User: The target is the capsular polysaccharide assembling protein CapF C-terminal domain-containing protein from a Candidatus Woesearchaeota archaeon.

Target sequence: MLQIKRIKSVFEDDRGAIFDLVDKEKISHIGMIISKKGSVRGNHFHKDAKQITYILSGKIELTAKDVSMEGTKPQTIMMEAGDIVTIPSMVAHSLKAIEDTTFLIFTDKQRCDGGYEDDTHKIEL

Starting nanobody, numbered sequentially: QVQLQESGGGLVQAGGSLRLSCAASGSIDSNAVFGWYRQAPGKQRELVAVIFGELTNYADSVKGRFTISRDNAKNTVYLQMDSLRPEDTAVYYCNALVFAPYVQQYWGQGTQVTVSS

Advisor: Every structure and effect described here comes from prediction, with no binding measurements behind it.

User: What does N57L in the nanobody's CDR2 do?

Advisor: It is expected to reduce affinity sharply. N57 touches target I34 and hydrogen-bonds to target T102. Leucine's side chain cannot make that bond, which may be the cause, though the variant has no reliable pose to inspect. The starting design remains the template.

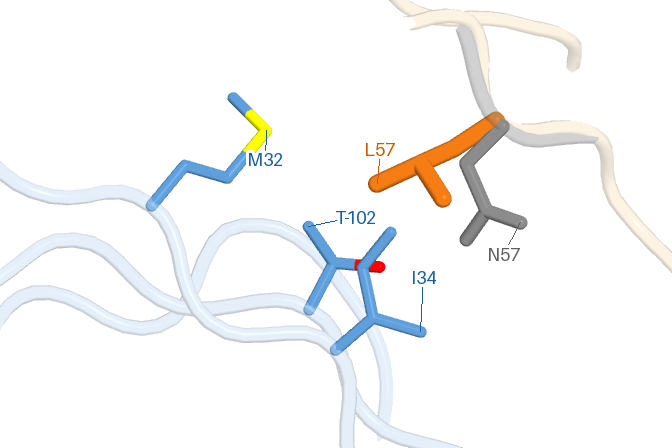
N57L laid onto the template's pose near target M32, I34 and T102, with the old side chain gray, the new one orange and target residues blue. Each close-up shows one of several predicted models, with close polar atoms joined by dashes; the description keeps to bonds found in a majority of the models.

User: And V33T in CDR1?

Advisor: Predicted affinity is much lower. V33 rests against target M32, and threonine swaps a methyl for a hydroxyl, probably a poor match for that nonpolar neighbor. The variant's placement is uncertain.

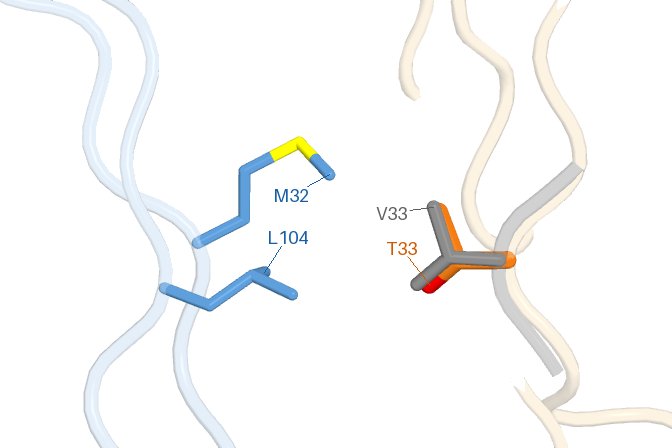
V33T superimposed on the template's pose, with target M32 and L104.

User: How does V50M in CDR2 fare?

Advisor: The modelled interaction gets far weaker. V50 also contacts target M32. Methionine is still hydrophobic, so its extra length or flexibility may be the difficulty, but no dependable complex emerges to confirm this.

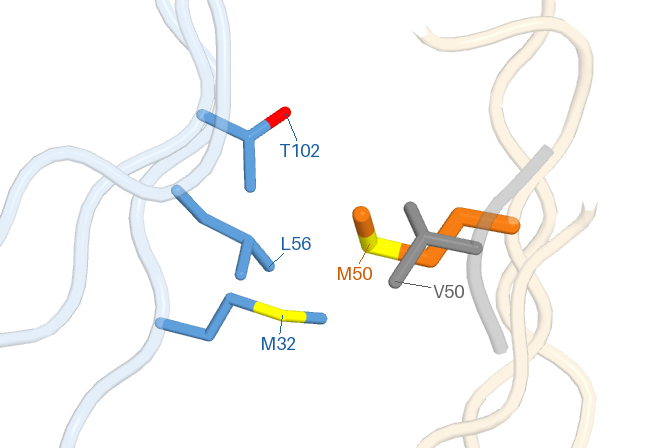
V50M beside target M32, L56 and T102.

User: What about F52I, in the same loop?

Advisor: This is predicted to weaken binding greatly. The F52 ring lies against target I30 and M32, and a smaller, branched side chain may not cover both. Where the variant sits is unclear.

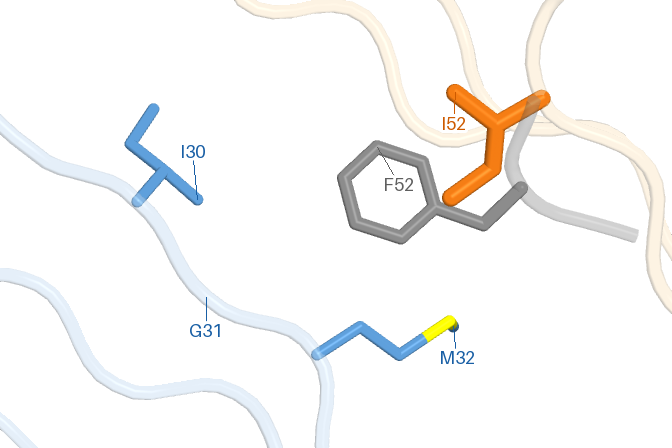
F52I with target I30, G31 and M32.

User: What happens with F99L in CDR3?

Advisor: Predicted affinity drops steeply, and the pose is unreliable. F99 meets target I30 and F106. Leucine keeps the nonpolar character but presumably lacks the reach and flat face that suit this partly aromatic patch.

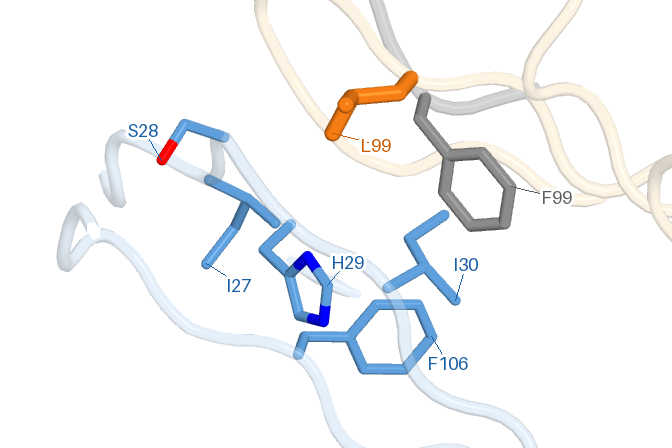
F99L near target I27, S28, H29, I30 and F106.

User: And F52D?

Advisor: It is expected to reduce affinity severely, with no trustworthy placement. Aspartate puts a charge where the ring met target I30 and M32. Since nonpolar isoleucine also fares badly, losing the ring may matter more than adding the charge.

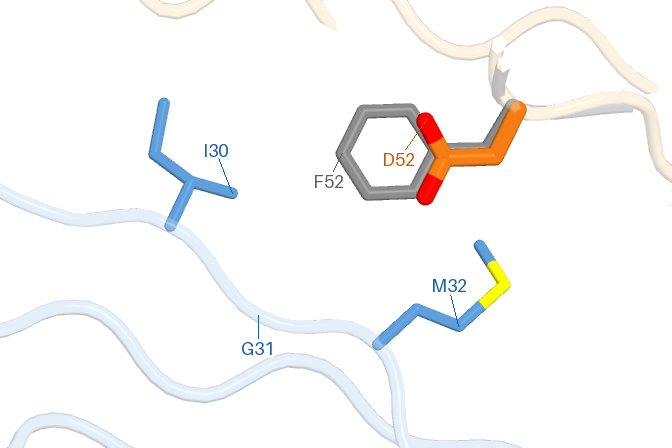
F52D overlaid on the template's pose, with target I30, G31 and M32.

User: What does V103Q in CDR3 do?

Advisor: The modelled interaction becomes much weaker. V103 forms backbone hydrogen bonds with target L21 and V22, and nestles against both and target F106. Glutamine is longer and polar, likely a poor fit there, although its position cannot be predicted with confidence.

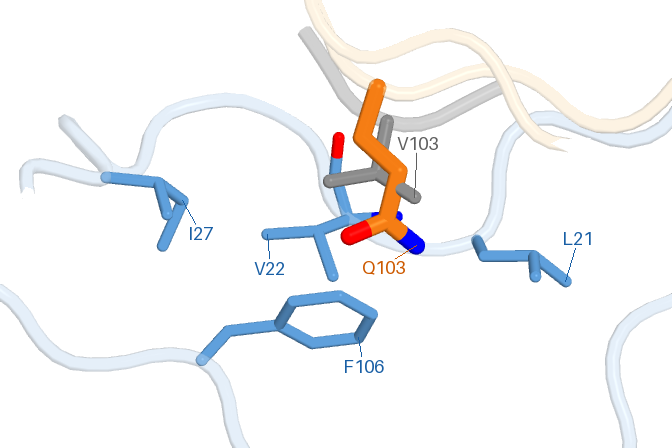
V103Q laid onto the template's pose among target L21, V22, I27 and F106.

User: How about L55S in CDR2?

Advisor: Predicted affinity is far lower. L55 covers target M32 and I34, and small, polar serine would probably leave them exposed. The variant's binding arrangement is unresolved.

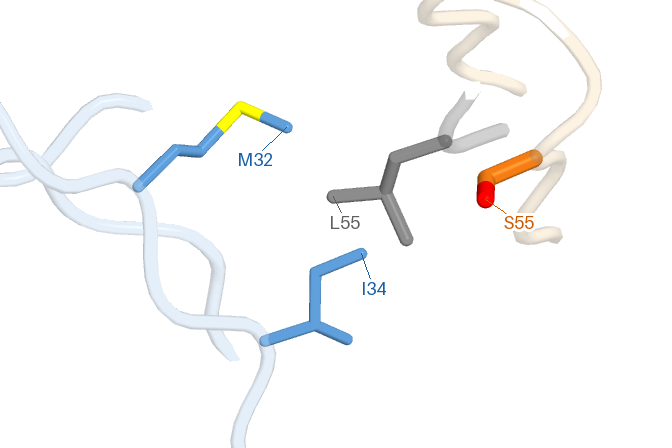
L55S next to target M32 and I34.

User: What comes of V50F?

Advisor: It is predicted to weaken binding. The ring keeps the contact with target M32 and adds target I34, while binder L97 reaches target L104. However, binder F52 loses target M32, F99 loses target F106, and N57 loses its hydrogen bond to target T102. Together with V50M, this suggests that larger side chains here disturb their neighbors. The template is still the starting design.

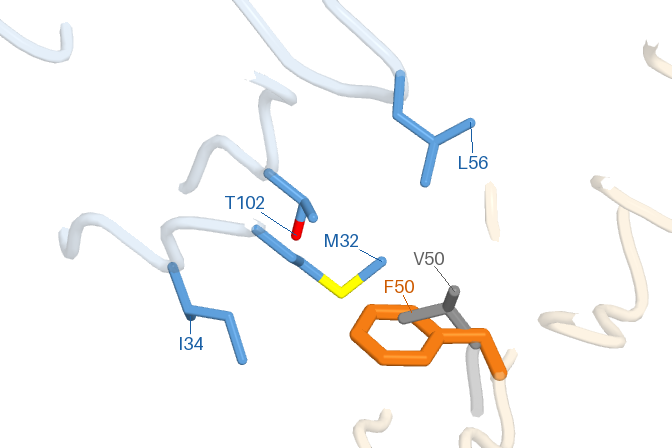
V50F with target M32, I34, L56 and T102.

User: And Q105M in CDR3?

Advisor: This substitution is expected to enhance affinity. Q105 touches target L21 and hydrogen-bonds to target Y54. Methionine gives up that bond, keeps the L21 contact and the backbone bond to target F19, and now also leans against F19. Nonpolar contact here seems worth more than the lost bond. Elsewhere, binder V33 gains target L104 and binder Y102 gains target D23. This variant becomes the template.

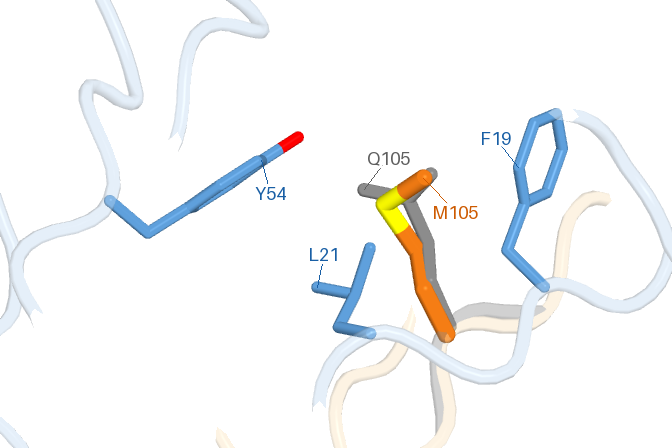
Q105M beside target F19, L21 and Y54.

User: What does V103Y do on that template?

Advisor: The modelled interaction gets far weaker, and no credible pose is found. Tyrosine is probably too bulky for the space valine fills among target L21, V22 and F106. Like glutamine, it is larger than the residue it replaces.

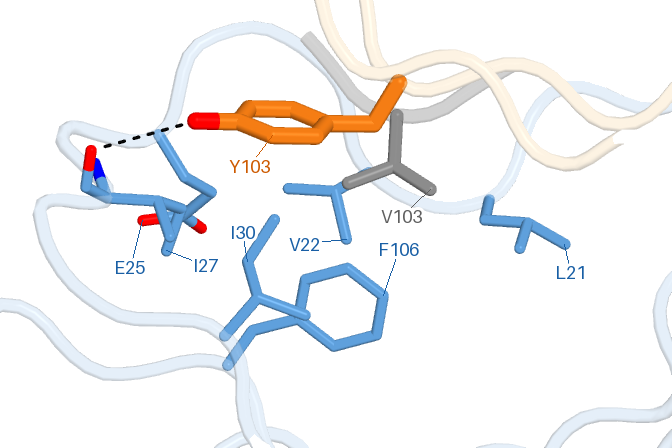
V103Y among target L21, V22, E25, I27, I30 and F106.

User: What about L97Y in CDR3?

Advisor: Predicted affinity is essentially unchanged. L97 touches target Y54; tyrosine also hydrogen-bonds to it and reaches target L21, L56 and L104. Binder P101 picks up target K26 and I27, and binder Y102 picks up target E25. But binder V33 loses target M32 and L104, and F99 loses target F106. Gains and losses appear to cancel, and the template keeps L97.

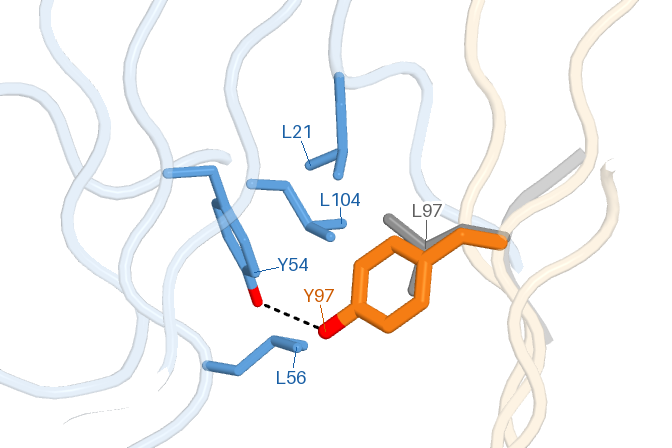
L97Y with target L21, Y54, L56 and L104.

User: How does Q104R in CDR3 turn out?

Advisor: It is predicted to strengthen binding. Q104 hydrogen-bonds to target D20, whereas arginine forms a salt bridge with it and also lies against target I18. The complementary charge is a likely reason. Binder L97 also gains target L21, and P101 gains a contact with target K26 and a backbone bond to target I27. Q104R joins Q105M in the template.

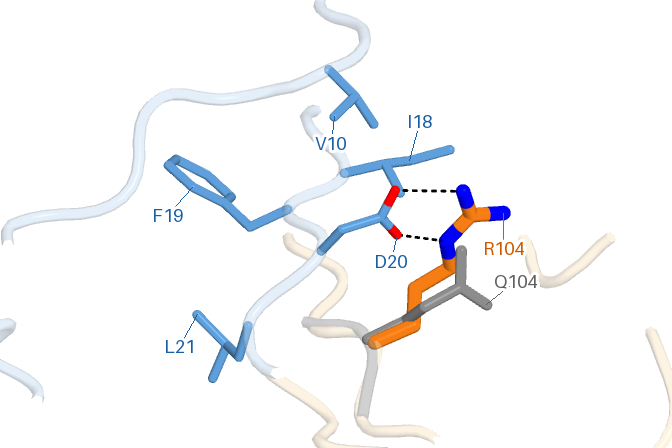
Q104R near target V10, I18, F19, D20 and L21.

User: And V103L?

Advisor: Predicted affinity is much lower. Leucine retains valine's backbone bonds to target L21 and V22 and its contacts with both and target F106. Only binder Y102's contact with target V22 disappears, so the contacts hardly explain so large a drop. All the replacements tried here are bigger than valine, hinting at a tight size or shape requirement. V103 stays.

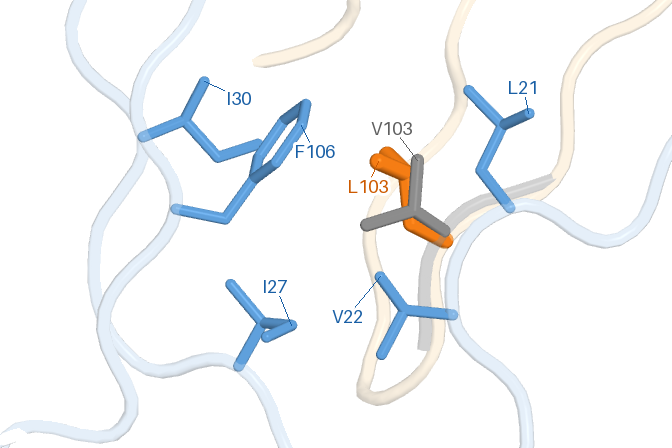
V103L surrounded by target L21, V22, I27, I30 and F106.

User: What does Y102D in CDR3 do?

Advisor: The modelled interaction gets weaker. Y102 spreads across target V22, D23, K24, E25 and K26. Aspartate touches only D23, bringing like charges together. Binder P101 also loses target K26 and I27, and R104 loses target I18. Lost coverage and repulsion probably both contribute, and the template keeps tyrosine.

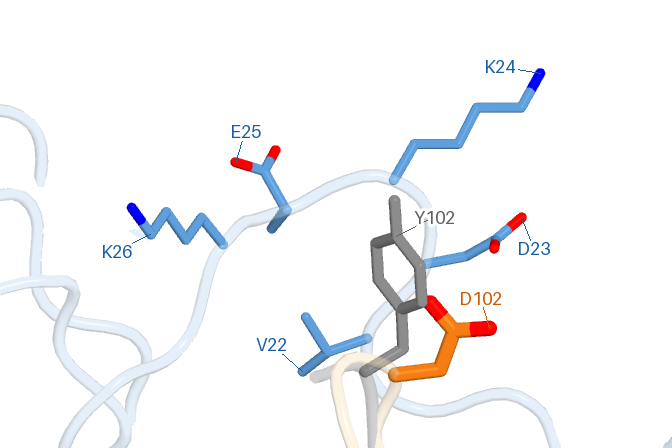
Y102D beside target V22, D23, K24, E25 and K26.

User: Which design is best overall?

Advisor: The one carrying Q104R and Q105M. Its predicted affinity is far higher than the starting design's, and its interface is modelled with confidence.

Final sequence: QVQLQESGGGLVQAGGSLRLSCAASGSIDSNAVFGWYRQAPGKQRELVAVIFGELTNYADSVKGRFTISRDNAKNTVYLQMDSLRPEDTAVYYCNALVFAPYVRMYWGQGTQVTVSS

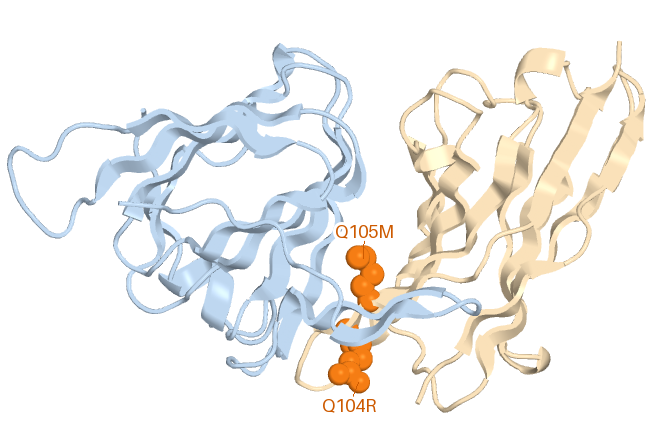
The whole final complex, with the target pale blue, the binder pale orange and the side chains changed by Q104R and Q105M as orange spheres.

User: So what does this target want from a binder?

Advisor: The predictions favor a CDR3 and adjoining framework that pair with the target's backbone, through binder V103, M105, W107 and Q109, along the stretch from target R15 to V22. Here they favor compact valine at 103, a positive side chain at 104 facing target D20, and a nonpolar one at 105 against target F19 and L21. Tyrosine at binder 102 covers the neighboring loop, while position 97 accepts leucine or tyrosine.

The target's hydrophobic face, including I30, M32, I34, L104 and F106, appears to need closely matched shapes: valines at binder 33 and 50, phenylalanines at 52 and 99, and leucine at 55, with N57 hydrogen-bonding to target T102.

The predictions argue against enlarging binder 50 or 103, removing the rings at 52 or 99, making 33 or 55 polar, putting leucine at 57, or placing a negative charge beside target D23.